Antibody Fv variants against a bacterial DUF1858 domain-containing protein

Target sequence: MITKDTPVEEILQKYDVLIYFLENGVSPFSCAGAFPQSLGKLLEIKKVKDPDAFIDGLNKLIEESTR

Starting Fv: VH: EVQLVESGGGLVQPGGSLRLSCAASGFTSNMYITNWVRQAPGKGLEWVGEILVVGSYETTHYAESVKGRFTISRDDSKNSLYLQMNSLKTEDTAVYYCARRDMVFMTPNGDYENEFPWGQGTTVTVSS VL: DIVMTQTPLSLSVTPGQPASISCKSSQSLLDDFGIWGLNWVLQKPGQSPQRLIYEVSKRDSGVPDRFSGSGSGTDFTLKISRVEAEDVGVYYCMQSRNPLTFGQGTKLEIK

This is the structural model for those sequences.
């Protein structure tokens, strides 16, 4: 279960979901190659309007890929 | 320690093809971006293209001057990247470098590792 | 693409004297994370390029503190407080906001 406290590195290493981030305008890459550790912080920086909806969609995608 | 080694350069006729290799060693990340950068004799540095790798995901981008002629690919089993160069022109004559940046994450203290190694380069000469 | 404009293109300096190189970008180099994508790269004679400075002002490991970077927005400067013979080569500003682009280079010579 992915939460706002889950490290973005962990999510991208475990799951093939980078496209979901990109399609939602939430690119995790900085121009120095570094970004915040937690998903919640990333969503804050990217000013996502509904972070809970993003996280719910992400968990749904992961659940569907592991069936 | 991390290292990049380019190879595969040589002399080729206009219209010909050549494949360059960029062998990586000492890197531990599966999330990185590698750039191909070239330098014509007596000239400055020119970006050629890039590959972004995140696990099984990859995407490539190319300079307009090479788009449609050059292709970047990878072979994870050899920890290597390739630059396939087709329809070569005399203006493609250059030393070709690969330069790699790993995607890193900040520690809780806000620190992060930041390295951007370049290889030694391999020379491509396109001449009749 | 972000265009990088570097001045001067050539610089001849008496040993022990300061040197300054200017770089201007066609767009802001600040990303959403508050990180500046401005780098300085040195290519010594007969060698491959090596990065000296990242994030405007952060020195890579082993880079002497006589090298300093500054700037913000679209205007950036590399300074060498006291030029030494080992500093000769071509200096490039390089932006990493994607794709990489380079200034034309500044050749530093000792006179």
């Amino acid at each position: 279960m992915i939460t706002k406290d889950t490290p973005v590195e962990e999510i991208l290493q475990k799951y093939d979901v980078l496209i979901y981030f990109l399609e939602n305008g939430v690119s995790p890459f900085s121009c120095a190659g570094a970004f915040p550790q937690s998903l919640g912080k990333l969503l804050e920086i990217k000013k996502v309007k509904d972070p809970d909806a993003f996280i719910d969609g992400l968990n749904k995608l992961i659940e569907e890929s592991t069936r | 320690e991390v290292q990049l080694v380019e190879s595969g350069g040589g002399l080729v006729q206009p219209g010909g093809s050549l494949r360059l290799s960029c062998a990586a060693s000492g890197f531990t990340s599966n999330m990185y971006i590698t750039n191909w950068v070239r330098q014509a004799p007596g000239k400055g540095l020119e970006w050629v293209g890039e590959i972004l790798v995140v696990g099984s995901y990859e995407t490539t981008h190319y300079a307009e001057s090479v788009k449609g002629r050059f292709t970047i690919s990878r072979d994870d089993s050899k920890n290597s990247l390739y630059l396939q160069m087709n329809s070569l022109k005399t203006e493609d004559t250059a030393v070709y470098y690969c330069a790699r940046r790993d995607m890193v994450f900040m520690t809780p203290n806000g620190d992060y590792e930041n390295e951007f190694p370049w290889g030694q380069g391999t020379t491509v000469t396109v001449s009749s | 693409d972000i265009v990088m404009t570097q001045t001067p293109l050539s610089l001849s300096v008496t040993p022990g004297q300061p040197a300054s190189i200017s770089c201007k970008s066609s767009q802001s180099l600040l990303d959403d994370f508050g990180i500046w994508g401005l780098n300085w790269v040195l290519q010594k004679p007969g060698q491959s390029p090596q990065r000296l400075i990242y994030e405007v002002s952060k020195r890579d490991s082993g880079v002497p503190d006589r090298f300093s970077g500054s700037g913000s927005g679209t205007d950036f400067t590399l300074k060498i407080s006291r030029v030494e013979a080992e500093d000769v080569g071509v200096y490039y500003c390089m932006q990493s906001r994607n794709p990489l682009t380079f200034g034309q280079g500044t050749k530093l010579e000792i006179k």

The site on the DUF1858 protein comprised a largely nonpolar loop, P28 to P36, and flanking residues including E9, Q13, D16, L18 and K46. Numbering is sequential along each chain. Binder residues are marked heavy-chain or light-chain, and all others belong to the target. All structures and binding effects described here were computed, not measured.

1. The binder with heavy-chain V104N + light-chain D32W + light-chain W36I was predicted to bind far less avidly than the start. Light-chain D32 had formed a salt bridge with target K46, heavy-chain V104 a backbone hydrogen bond with G33, and light-chain W36 a glancing contact with C31. The variant could not be placed reliably, so losing the charge pair was only one possible cause.

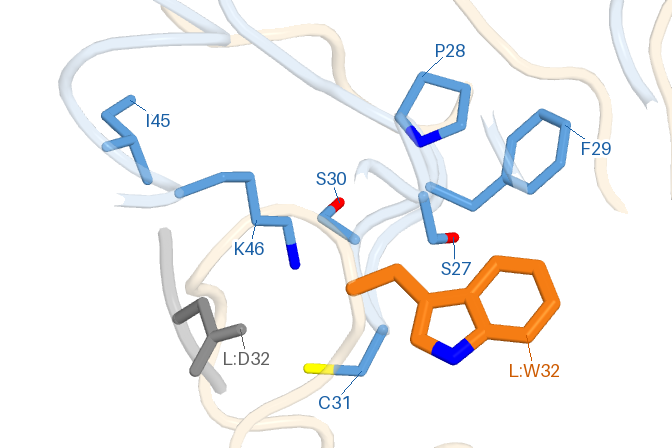
Light-chain D32W overlaid on the earlier pose, with the old side chain gray, the new one orange and target residues, including I45 and K46, blue. These views use one predicted model apiece and draw its polar contacts as dashes; the text counts only contacts that most of the models share.

2. The CDR-L1 substitutions light-chain D31S + I35M + G37F greatly weakened predicted binding relative to the start. All three original residues had lain near target C31, with light-chain D31 hydrogen-bonding to its backbone. No dependable complex emerged, though replacing glycine with a ring may have distorted the binder loop.

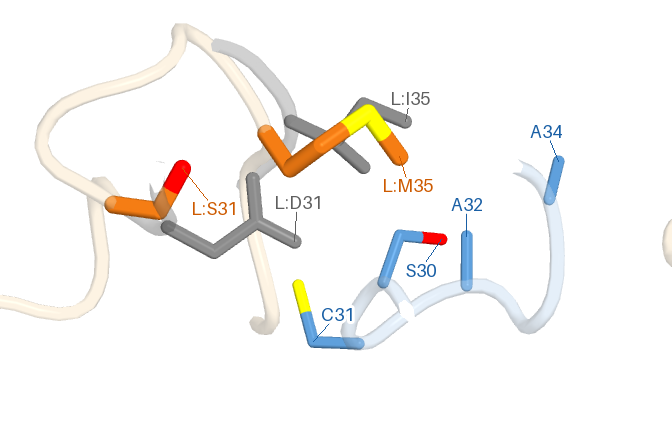
Light-chain I35M + D31S overlaid on the earlier pose, beside target S30, C31, A32 and A34.

3. For heavy-chain M103W + light-chain F33M + light-chain R97V, the bottom line was about the same computed binding, and the start was retained. Heavy-chain W103 still lay against target F29 and G33. Light-chain M33 kept S30, L42 and K46 within a reduced footprint, while light-chain V97 only grazed C31. Other nonpolar side chains apparently sufficed here.

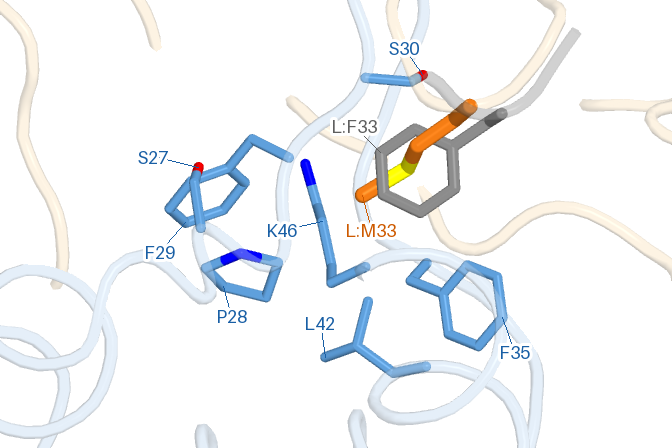
Light-chain F33M with target F29, S30, F35, L42 and K46.

4. When the binder took on heavy-chain Y57D + heavy-chain F105Y + light-chain E55M, the result was a large predicted loss against the start. Heavy-chain Y57 had covered target L18 and I19, heavy-chain F105 had met E9 and F35, and light-chain E55 had touched A32. Aspartate would plausibly suit that greasy helix patch poorly, but the new arrangement was too uncertain to tell.

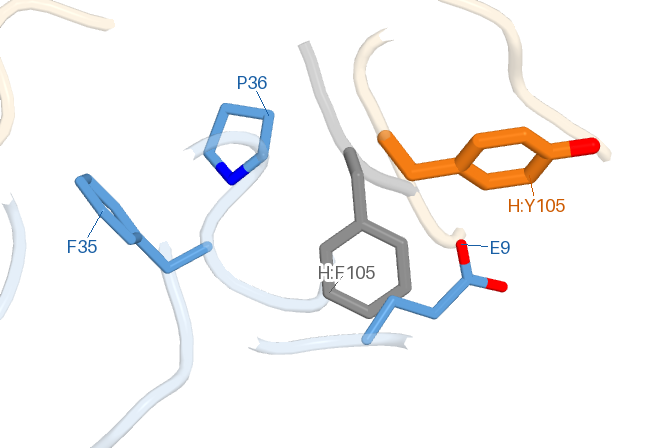
Heavy-chain F105Y with target E9, F35 and P36.

5. With heavy-chain Y112F + light-chain D32W + light-chain G37L, the binder was expected to bind far less avidly than the start. Heavy-chain Y112 had rested on target A32 and A34, and no trustworthy placement showed the new contacts. The set removed the acidic partner of K46, as in round 1, and enlarged light-chain G37, as in round 2. Either could have contributed.

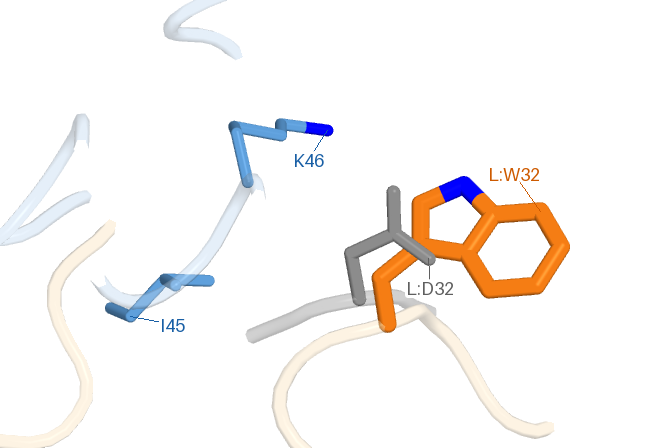
Light-chain D32W overlaid on the earlier pose, beside target I45 and K46.

6. Heavy-chain M103I + light-chain L29K + light-chain R97H weakened modelled binding, leaving the start as the best design so far. Heavy-chain I103 added target A34 to its contacts and light-chain H97 stayed on C31, while light-chain K29 had no consistent partner. Elsewhere, heavy-chain M31, L52 and R101 lost their packing against Q13, F29 and A32 respectively, suggesting a generally looser fit.

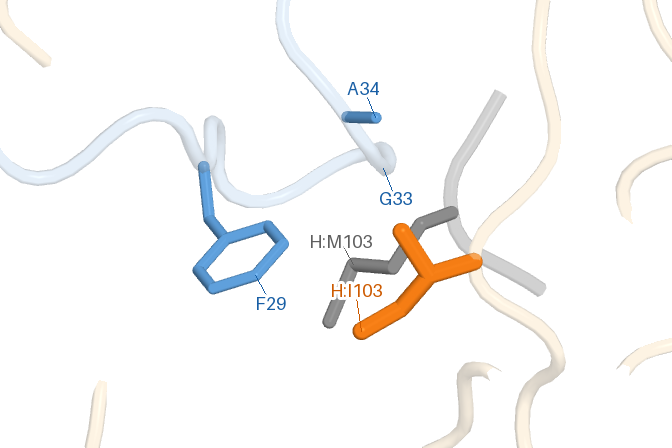
Heavy-chain M103I with target F29, G33 and A34.

7. The verdict on heavy-chain F105L + light-chain D31E + light-chain I35F was improved predicted binding, and all three were carried forward. In CDR-H3, the old ring had leaned on target E9 and F35, whereas leucine settled against A32 and G33 and hydrogen-bonded to E9 through its backbone. Light-chain residue 35 traded C31 for A32 and P36, and light-chain E31 preserved the aspartate's contacts. Heavy-chain M103 gained a backbone bond to A34 as heavy-chain V104 lost its own to G33. The set may have fitted the target loop's small residues more closely.

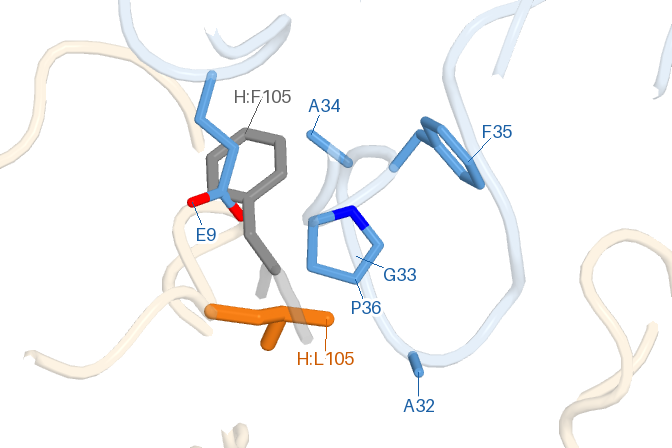
Heavy-chain F105L with target E9 and A32 through P36.

8. Introducing heavy-chain M31V brought a loss of computed binding against the round 7 design, and it was dropped. In that design, the CDR-H1 methionine reached target E9, L12 and F29. Valine kept only L12 and F29, and heavy-chain L105 came away from A32 and G33. The short, branched side chain probably lacked the necessary reach.

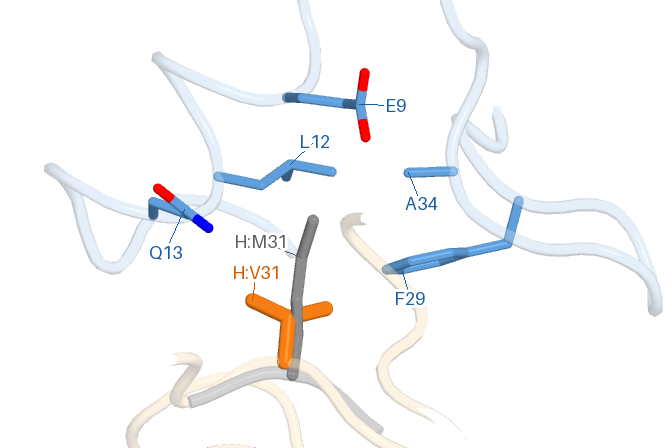
Heavy-chain M31V with target E9, L12, Q13 and F29.

9. The binder with heavy-chain G55R was predicted to bind more avidly than the best design so far, and replaced it. This CDR-H2 glycine had made no lasting contact. Arginine lay along target Q13 to D16, hydrogen-bonded to the Q13 and K14 backbones and formed a salt bridge with D16. Its long, positively charged side chain likely suited the carbonyls and acid at this helix end.

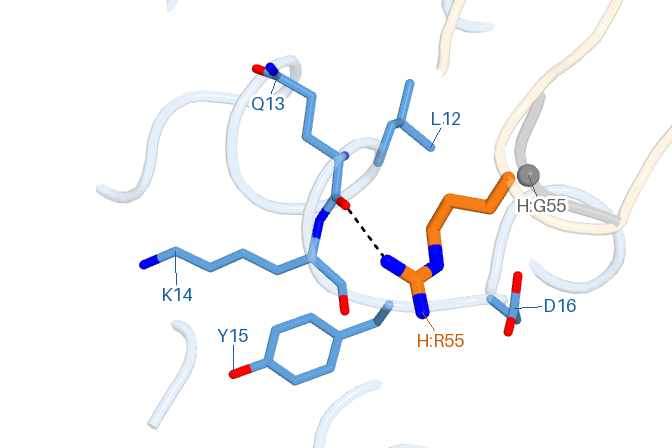
Heavy-chain G55R with target Q13, K14, Y15 and D16.

10. The CDR-H3 substitution heavy-chain L105A weakened predicted binding relative to round 9 and was not kept. Alanine retained the backbone bond to target E9 and the contact with P36, but no longer reached A32 or G33. Leucine's extra carbons seemed to fill useful space over those small residues.

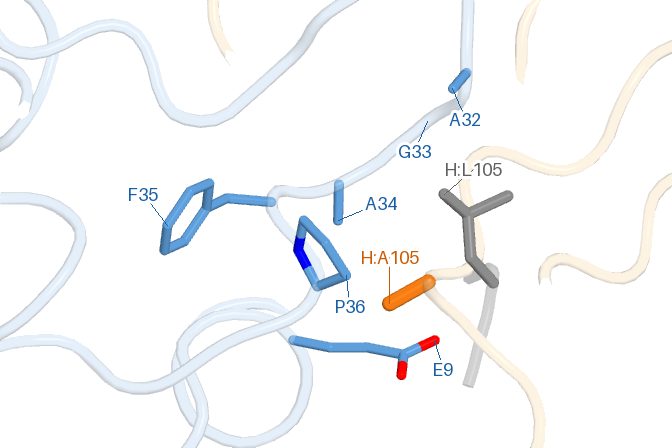
Heavy-chain L105A with target E9, A32, G33 and P36.

11. The bottom line on heavy-chain M106A was essentially unaffected binding in the prediction, so the round 9 design stayed. The hydrogen bond to target E9 came from the binder's backbone and survived the truncation, suggesting that the methionine side chain contributed little.

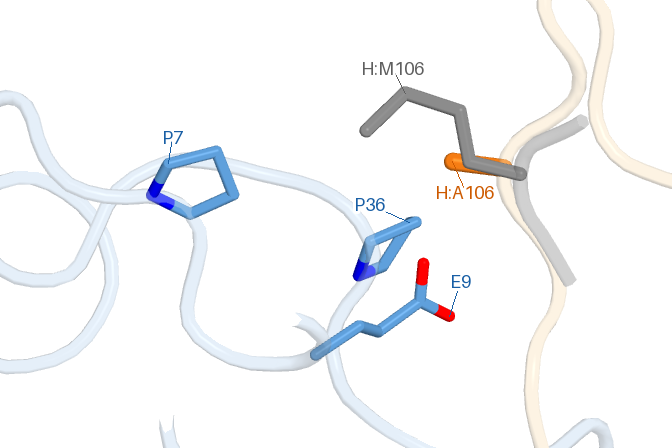
Heavy-chain M106A with target P7, E9 and P36.

12. When the binder took on heavy-chain R101K + light-chain E31D + light-chain R97F, predicted binding improved, giving a new best design so far. Light-chain F97 rested against target C31, which arginine had only brushed. Light-chain D31 and S96 made hydrogen bonds to the C31 backbone that the preceding best lacked. Heavy-chain K101 gave up the bond to C31 but kept the one to A32. A snugger light-chain fit around C31 may explain the gain, though no substitution was tested alone.

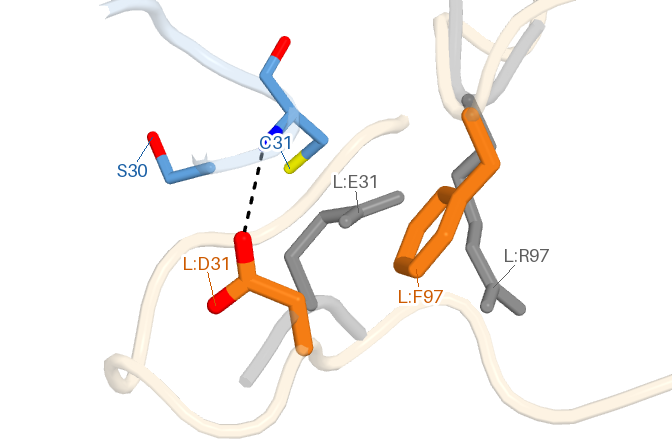
Light-chain E31D + R97F with target S30 and C31.

13. With heavy-chain L52I + light-chain F33V + light-chain S96M, the binder was expected to bind about as avidly as the round 12 design, which was retained. Heavy-chain I52 left target F29 as heavy-chain V54 picked it up. Light-chain V33 lost F29, L42 and K46, and light-chain M96 replaced a hydrogen bond to C31 with packing. The contacts did not explain why these losses cost so little.

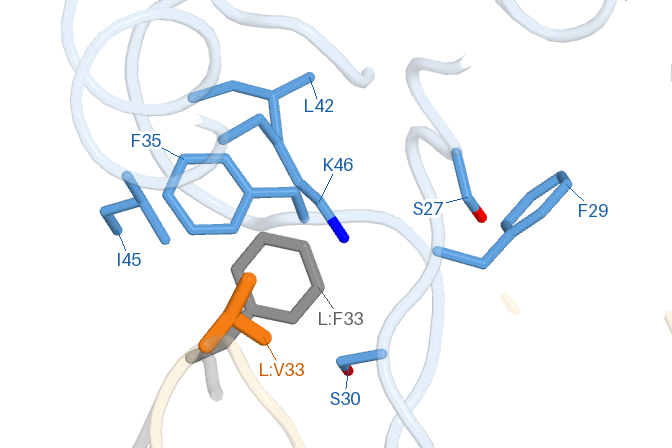
Light-chain F33V with target F29, S30, F35, L42, I45 and K46.

14. Heavy-chain V104S + light-chain F33W + light-chain G37W sharply weakened computed binding against round 12 and were discarded. Heavy-chain S104 exchanged contact with target Q13 for a hydrogen bond to E9. Light-chain W33 lay along the target loop and lost L42, I45 and K46. Light-chain W37 pressed on C31, while light-chain D31 lost its bond there. Two bulky indoles may have crowded CDR-L1.

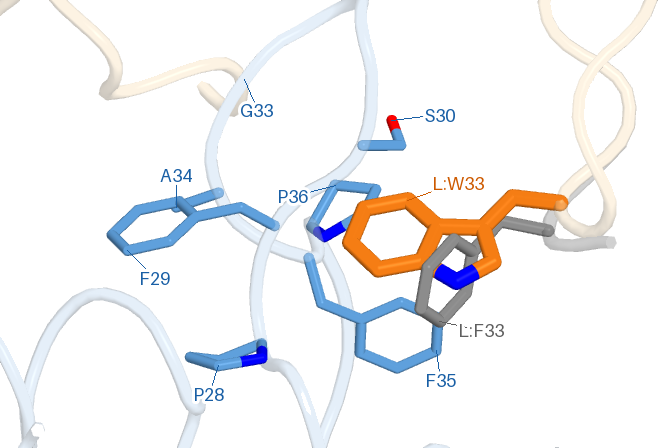
Light-chain F33W with target P28, F29, S30, A34, F35 and P36.

15. The verdict on heavy-chain L105F + heavy-chain N114Y + light-chain F35Y was much poorer predicted binding than round 12. Heavy-chain F105 merely skimmed target E9, losing leucine's backbone bond and loop contacts. Heavy-chain Y114 moved against A32, while light-chain Y35 left S30 and A32 and hydrogen-bonded to Q37. Heavy-chain K101 and M103 lost their bonds to A32 and A34, so the added bulk may have unseated CDR-H3.

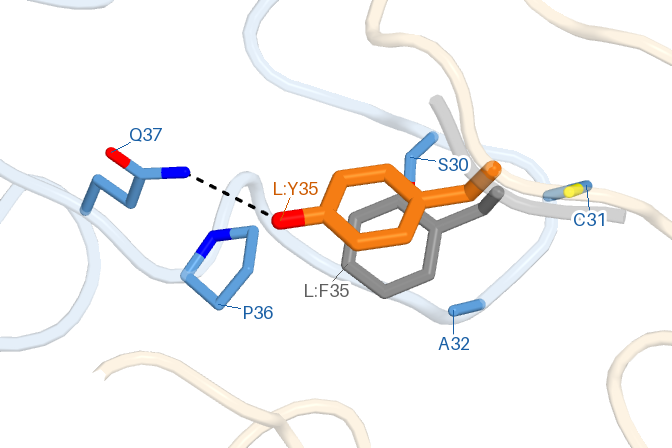
Light-chain F35Y with target S30, A32, P36 and Q37.

The best design overall came from round 12 and was predicted to bind far better than the start, with a confidently modelled interface. It carried heavy-chain G55R + R101K + F105L and light-chain I35F + R97F, with light-chain position 31 back at aspartate.

Final Fv: VH: EVQLVESGGGLVQPGGSLRLSCAASGFTSNMYITNWVRQAPGKGLEWVGEILVVRSYETTHYAESVKGRFTISRDDSKNSLYLQMNSLKTEDTAVYYCARKDMVLMTPNGDYENEFPWGQGTTVTVSS VL: DIVMTQTPLSLSVTPGQPASISCKSSQSLLDDFGFWGLNWVLQKPGQSPQRLIYEVSKRDSGVPDRFSGSGSGTDFTLKISRVEAEDVGVYYCMQSFNPLTFGQGTKLEIK

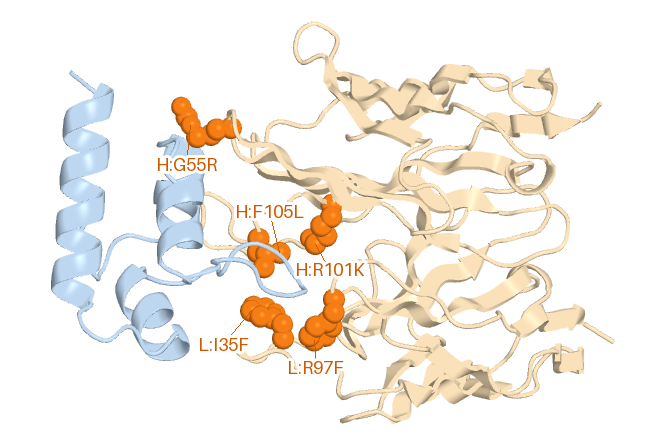
The final complex, with the target pale blue, the binder pale orange and side chains differing from the start as orange spheres.

The predictions favored a binder that wrapped the target loop in nonpolar side chains and hydrogen-bonded to its backbone. Single substitutions gave the clearest support for three heavy-chain residues: arginine at 55 for target Q13 to D16, leucine at 105 over A32 and G33, and a long methionine at 31 beside L12 and F29. Grouped changes supported phenylalanines at light-chain 35 and 97, with light-chain D31 and heavy-chain K101 as polar partners for the loop backbone. Heavy-chain 106 tolerated alanine, and light-chain 33 accepted smaller nonpolar residues in combination with other changes.

The predictions disfavored shortening heavy-chain 31 or 105. They also disfavored sets that put bulk at light-chain G37, removed the light-chain D32 charge facing K46, placed an acid against L18 and I19, or added rings around A32, although none of those changes was isolated.